Student: The target is the small ribosomal subunit protein uS9 from Pseudomonadota: MSSKTENKSEQNNANLEADAPKLDKAGRAYATGRRKNSICRLWLKRGKGEFTINGKPLREYVKRQVLEIDALKPFVLTNTMGGFDVMCTVVGGGLSGQAGAIRHALSRALCNFDPANRTVLKREGLLTRDSRAVERKKMGKKKARKSFQFSKR

The starting design is a 66-residue minibinder: QPPDYVAYLRAFSAEDKGRSPEYVIRAARRLIAELEGYAGKEDPEEREERLAMISLLRQLLRRAQQ

Computed backbone of the complex, before any changes:
Amino acid sequence: MSSKTENKSEQNNANLEADAPKLDKAGRAYATGRRKNSICRLWLKRGKGEFTINGKPLREYVKRQVLEIDALKPFVLTNTMGGFDVMCTVVGGGLSGQAGAIRHALSRALCNFDPANRTVLKREGLLTRDSRAVERKKMGKKKARKSFQFSKR
Amino acid sequence: QPPDYVAYLRAFSAEDKGRSPEYVIRAARRLIAELEGYAGKEDPEEREERLAMISLLRQLLRRAQQ
């Protein structure tokens, strides 16, 4: 029982002192991310802006700019676009869920790379697994269904 | 054909020493105004992309004004 209380105190001290990066020997930050049935494993390092998913470039893999923008949101909001190389693998779900899982994993990896990123990413709701509640507002039920069809992907 | 929004994001958000908050604010406002001029000239998928981009730029404005 007292060891549980001590762990709490040590965790609180570690949280106060956990502003250090969490990098492997190669200078990579690692994280996982999830969205619905999609699971992403992501490695992040300083680089020239390469972004590969399951061995393919981001644009080639997701095909649609909405999904591309969605996956890149953490870079845009931390103003680090183009400064990192990303390699990730995703399994499960469809492309929309996979883009969300990548976004989530990238947000967590950015925090592991530089803890200063946590404040902005937390504020924007990118560190939670499900961000629907944060972005769901008056758009409500749909984005494009009201006046038009959305048969394109 | 939709604009290449990712190319805009790369150019706008490039990791470049010397980019100031004033530059970010000015560039974001200009791009939002340009994108809003696209309204009514697009199919539903292109509208979704435009609105997502505008939403992201507004998030950047809020951050830059902090």

How does it sit?

Tutor: All structures and binding effects here come from computation rather than experiment. The binder's opening loop and helix 1 run from target R59 and Q65 to M81. Helix 3 lies along target V66, K73, V76 and L77, reaching V120 and E124.

Student: The first candidate is Y5E. Binder Y5, in helix 1, rests against target Q65 and I69, with a backbone hydrogen bond to Q65. What happens?

Tutor: It underperforms the start in silico and is dropped. No reliable pose emerges; a negative charge may be unwelcome beside the target's nonpolar I69.

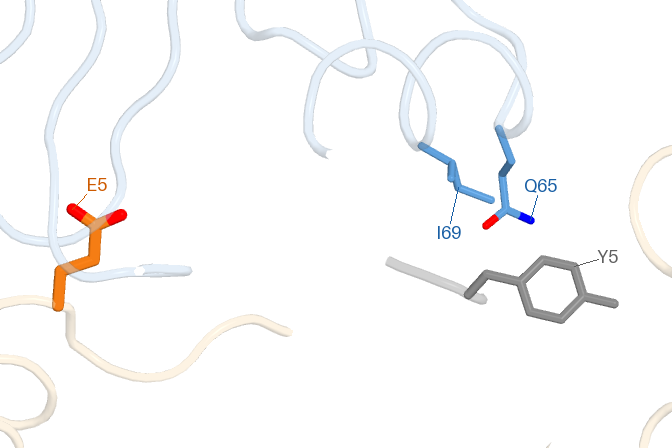
Y5E overlaid on the earlier pose, with the old side chain gray, the new one orange, and target Q65 and I69 blue. The close-ups each come from a single predicted structure, whose polar contacts are dashed; the text follows the consensus of the predictions, so the two can differ.

Student: What about D4E? Binder D4, in the opening loop, forms a salt bridge with target R59.

Tutor: That is predicted to be harmful, so the start stays. The binder's placement becomes uncertain. Since glutamate keeps the charge but adds a carbon, the bridge may depend on reach.

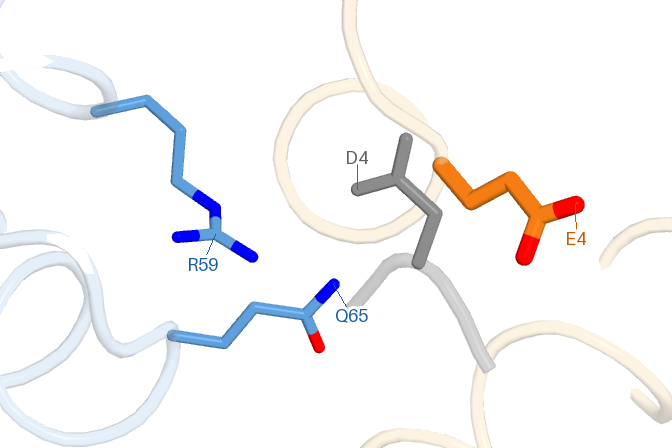
D4E beside target R59 and Q65.

Student: Next is E49D+L60V, in helix 3. Binder E49 lies against target Q65 and V66, and binder L60 against V76.

Tutor: This outperforms the start by a wide margin in silico and becomes the best design so far. D49 keeps the packing, adding a salt bridge to target R64 and a hydrogen bond to the V66 backbone. Binder E45 also meets R64, while V60 only grazes target V76 and L77. The shorter acid plausibly fits better, though neither substitution is tested alone.

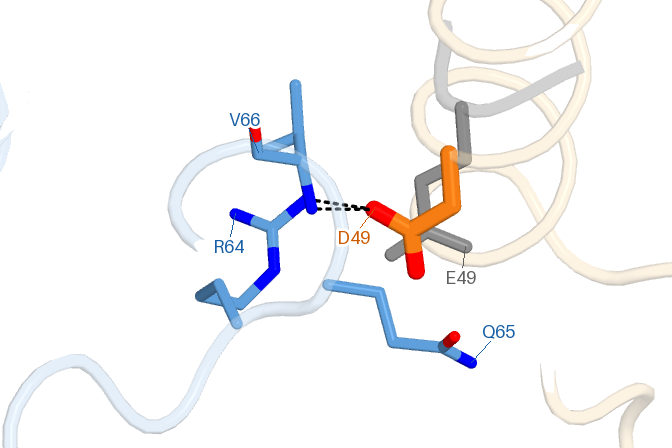
E49D with target R64, Q65 and V66.

Student: And D4Q+E48Q? Binder D4 pairs with target R59, and E48, in helix 3, with target R64.

Tutor: The pair is predicted to be very harmful and is discarded. There is no dependable pose to inspect, but amides cannot form salt bridges, so lost attraction to the arginines is a likely cause.

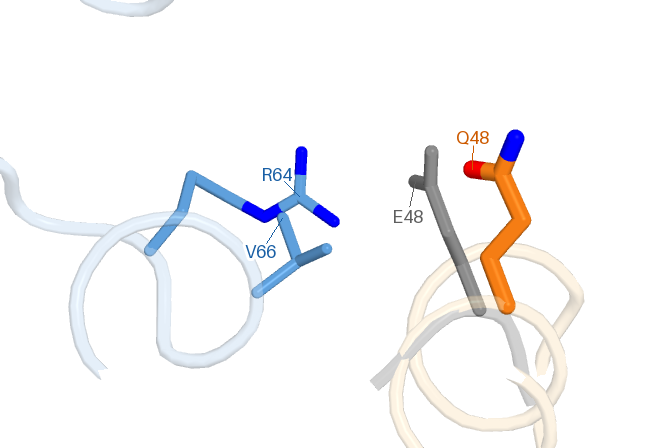
E48Q overlaid on the earlier pose, near target R64 and V66.

Student: How about L56Y+Q66Y? Binder L56, in helix 3, nestles among target I69, K73, V76 and L77, while the terminal Q66 brushes target R123.

Tutor: It underperforms badly in silico, and neither substitution stays. The binder cannot be placed with confidence. Tyrosine may be too bulky for the leucine's niche, although Q66Y could contribute.

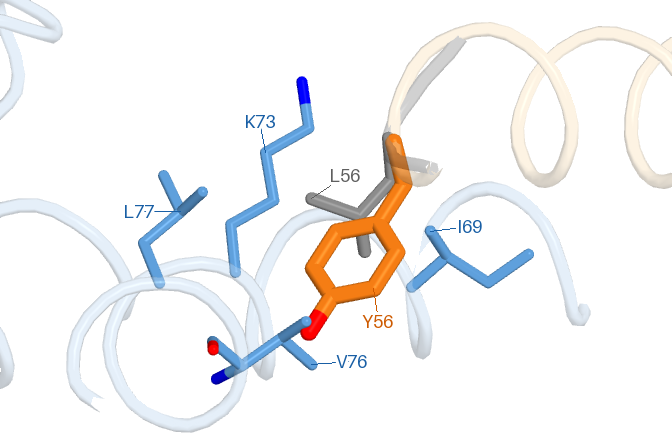
L56Y overlaid on the earlier pose, among target I69, K73, V76 and L77.

Student: Then Y5L+A52W? Binder Y5 touches target Q65 and I69, and A52, in helix 3, sits against target V66 and I69.

Tutor: These are predicted to be strongly harmful together and are set aside. No trustworthy pose results. Tryptophan could crowd a spot where alanine fits closely, but its effect cannot be separated from losing the tyrosine.

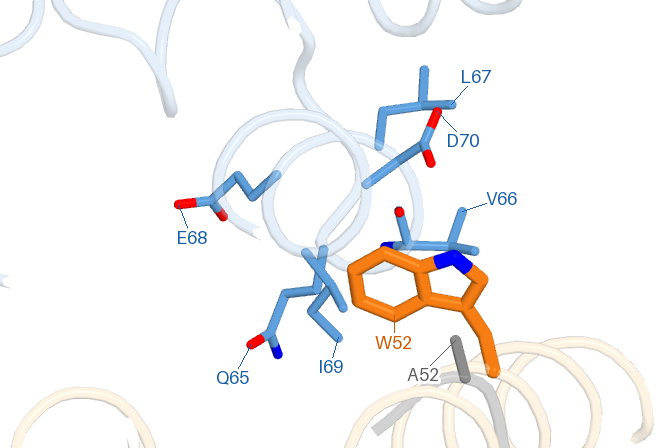
A52W overlaid on the earlier pose, with target Q65 through D70.

Student: What of A14H+R63V? Binder A14, in helix 1, has no lasting contact. R63, in helix 3, hydrogen-bonds to the backbone of target V76 and L77 and leans on V120.

Tutor: The candidate outperforms the best design so far in silico and replaces it. V63 gives up those bonds and rests against target V120 and E124, while H14 skims N79, M81 and G82. Binder E15, E48 and Q66 gain packing against target G83, V66 and R123, respectively. Broader packing may outweigh the lost bonds, with either substitution responsible.

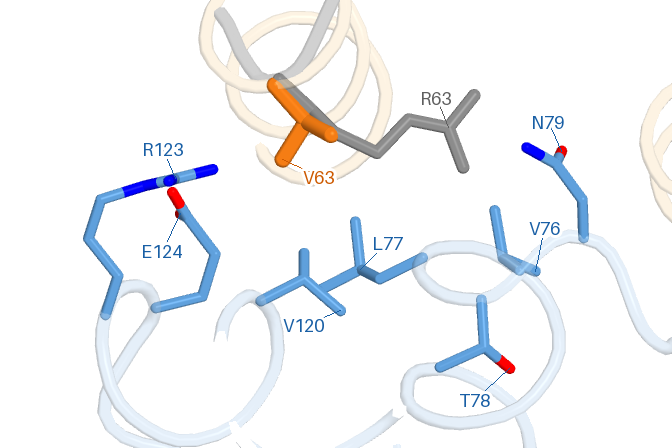
R63V with target V76, L77, V120, R123 and E124 among its neighbors.

Student: What does E48Q do alone? Binder E48 now bridges to target R64 and touches V66.

Tutor: It is predicted to be harmless, but brings no gain and isn't kept. Q48 hydrogen-bonds to R64, apparently an adequate replacement. That casts suspicion on D4Q in the earlier pair, though the surrounding design has changed.

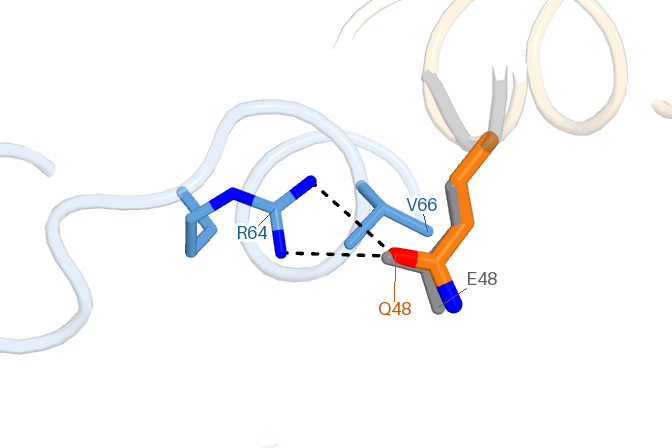
E48Q beside target R64 and V66.

Student: And D16I? Binder D16, in helix 1, has no consistent target partner.

Tutor: This substitution is predicted to be helpful and joins the best design so far. I16 only just reaches target N79, while binder Y5, R10 and S13 lose packing against target I69, M81 and V76, respectively. These contacts don't explain the gain.

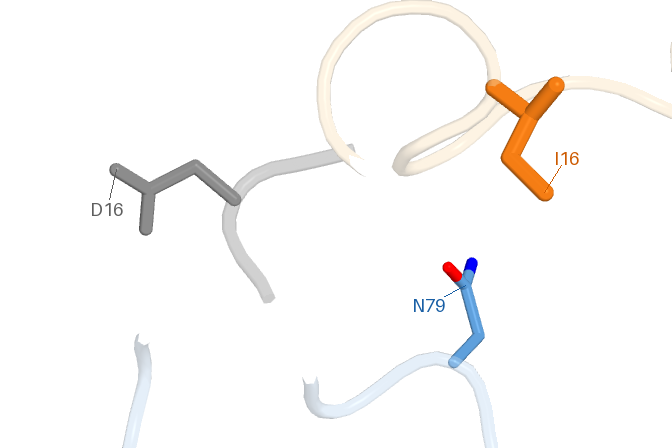
D16I near target N79, with the old binder overlaid on the new pose.

Student: Next comes L9I+D49H. Binder L9, in helix 1, contacts target V76 and M81. Binder D49 bridges to target R64, touches Q65 and bonds to the V66 backbone.

Tutor: In silico it underperforms, so L9 and D49 remain. I9 meets target I69 instead. H49 lies against Q65 and V66 without the bridge or hydrogen bond. Binder Y5 loses its Q65 packing, and E45 its packing and backbone bond with R64. Disruption around R64 is a plausible cause, but L9I may share the blame.

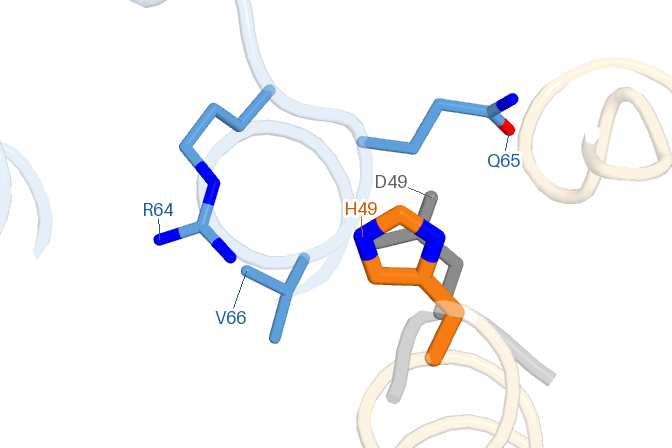
D49H with target R64, Q65 and V66.

Student: What about E45R? Binder E45, in helix 3, holds target R64 through a salt bridge, packing and a backbone hydrogen bond.

Tutor: The two designs come out about level in silico, and E45 stays. R45 still lies against R64 despite their like charges. Perhaps binder E48 and D49 already give that arginine enough acidic partners.

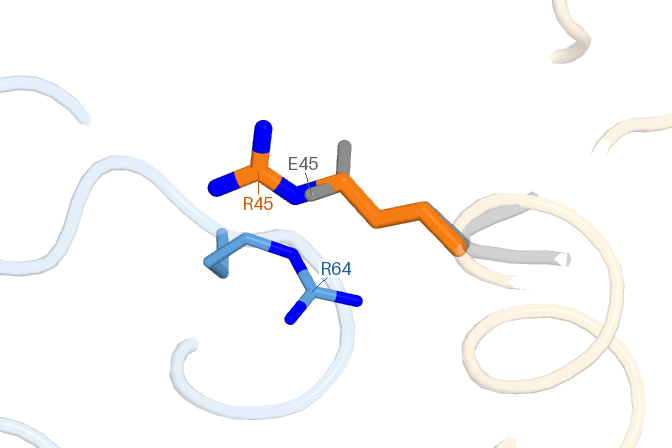
E45R beside target R64.

Student: And R10A? Binder R10, in helix 1, lightly touches target L72 and M81.

Tutor: Trimming it is predicted to be harmless, without earning a place. A10 grazes M81. Binder Y5 regains target I69, and V6 gains L72 but loses a backbone bond to Q65. The long arginine seems to contribute little.

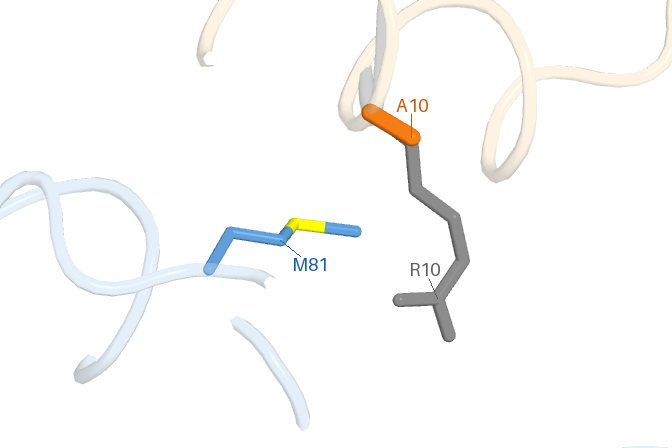
R10A near target M81, with the old binder overlaid on the new pose.

Student: How does S13A+V24R fare? Binder S13, in helix 1, rests on target M81, while V24, in helix 2, has no regular contact.

Tutor: It roughly ties in silico and isn't adopted. A13 still meets M81, suggesting the hydroxyl is dispensable, and R24 brushes target N79. Binder V6 gains packing with target Q65, while E45 loses its backbone bond to R64.

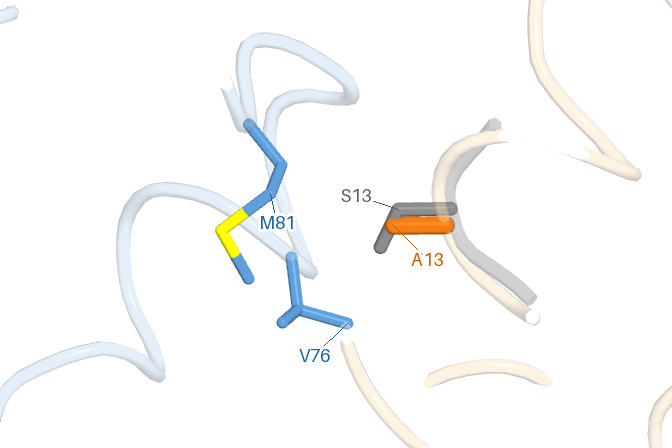
S13A with target V76 and M81.

Student: Then L56V? Binder L56 now sits against target K73, V76 and L77.

Tutor: Valine is predicted to be harmless but no better, so leucine stays. V56 touches target I69, K73 and V76, and binder R10 and A52 pick up target M81 and V66, respectively. The niche apparently accepts a smaller aliphatic side chain.

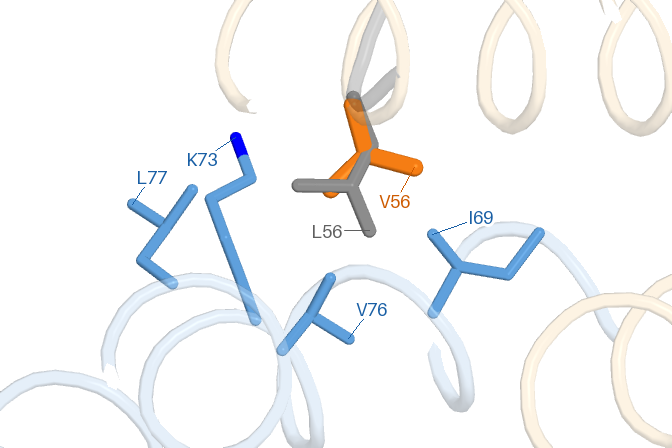
L56V among target I69, K73, V76 and L77.

Student: What about E22A+S55D? Neither binder E22, in helix 2, nor S55, in helix 3, keeps in contact with the target.

Tutor: Performance in silico is essentially unchanged, and neither is retained. The new residues also lack stable contacts, which probably explains it.

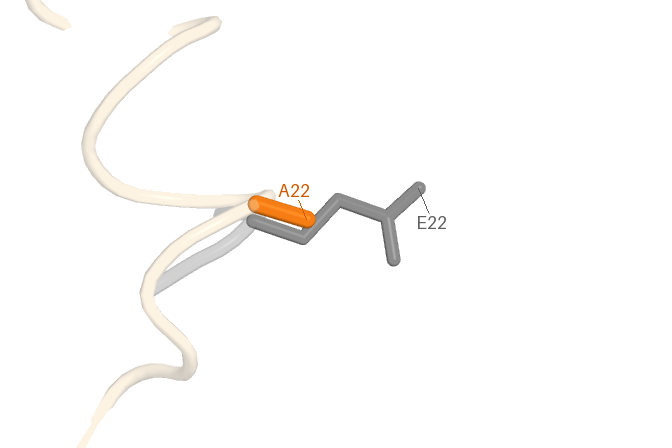
E22A, with no target residue close enough to draw.

Student: And Y5N? Binder Y5 now lies against target Q65 and keeps its backbone bond there.

Tutor: It is predicted to be harmless, leaving the best design so far unchanged. N5 retains the backbone bond and replaces the packing with another hydrogen bond to Q65. Binder V6 trades its backbone bond to Q65 for packing, and A52 meets target V66. The ring looks optional here, so Y5E may suffer from its charge, albeit in a different background.

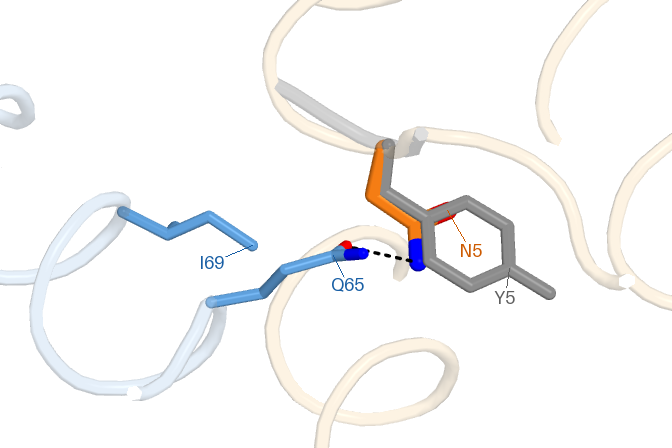
Y5N beside target Q65 and I69.

Student: Which design comes out best overall?

Tutor: The one carrying A14H+D16I+E49D+L60V+R63V, which far outperforms the start in silico and has a confidently predicted interface: QPPDYVAYLRAFSHEIKGRSPEYVIRAARRLIAELEGYAGKEDPEEREDRLAMISLLRQVLRVAQQ

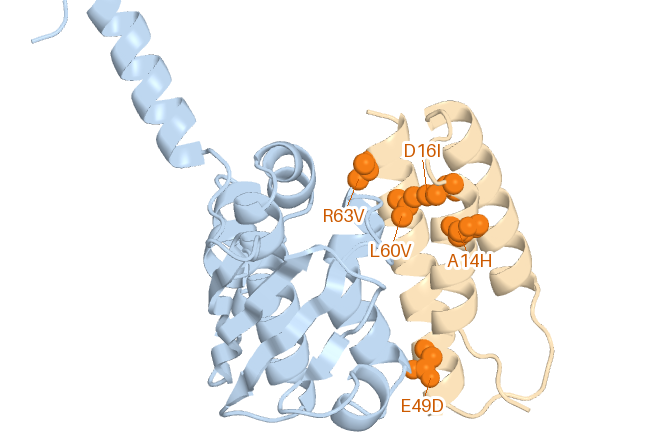
The final complex, with the target pale blue, the binder pale orange, and side chains that differ from the start as orange spheres.

Student: So what does this target want from a binder?

Tutor: The predictions favor short acids facing its arginines: binder D4 at target R59, and D49 at R64, where it also reaches the V66 backbone. Binder E45 and E48 support that site, but each can individually give up its negative charge.

They also favor modest aliphatic side chains over the nonpolar surface: binder L9 against target V76 and M81, leucine or valine at position 56 against K73 and V76, and V63 against V120, though the evidence for positions 9, 49 and 63 comes from paired substitutions. Binder position 5 accepts tyrosine or asparagine beside target Q65, and isoleucine is preferred to aspartate at 16 for unclear reasons. Binder Q59, R62 and Q66 add polar contacts with target E124 and R123.

The predictions argue against lengthening binder D4 or placing glutamate at 5. More tentatively, they discourage removing the charge at 4 or 49 and putting large aromatics at 52 or 56.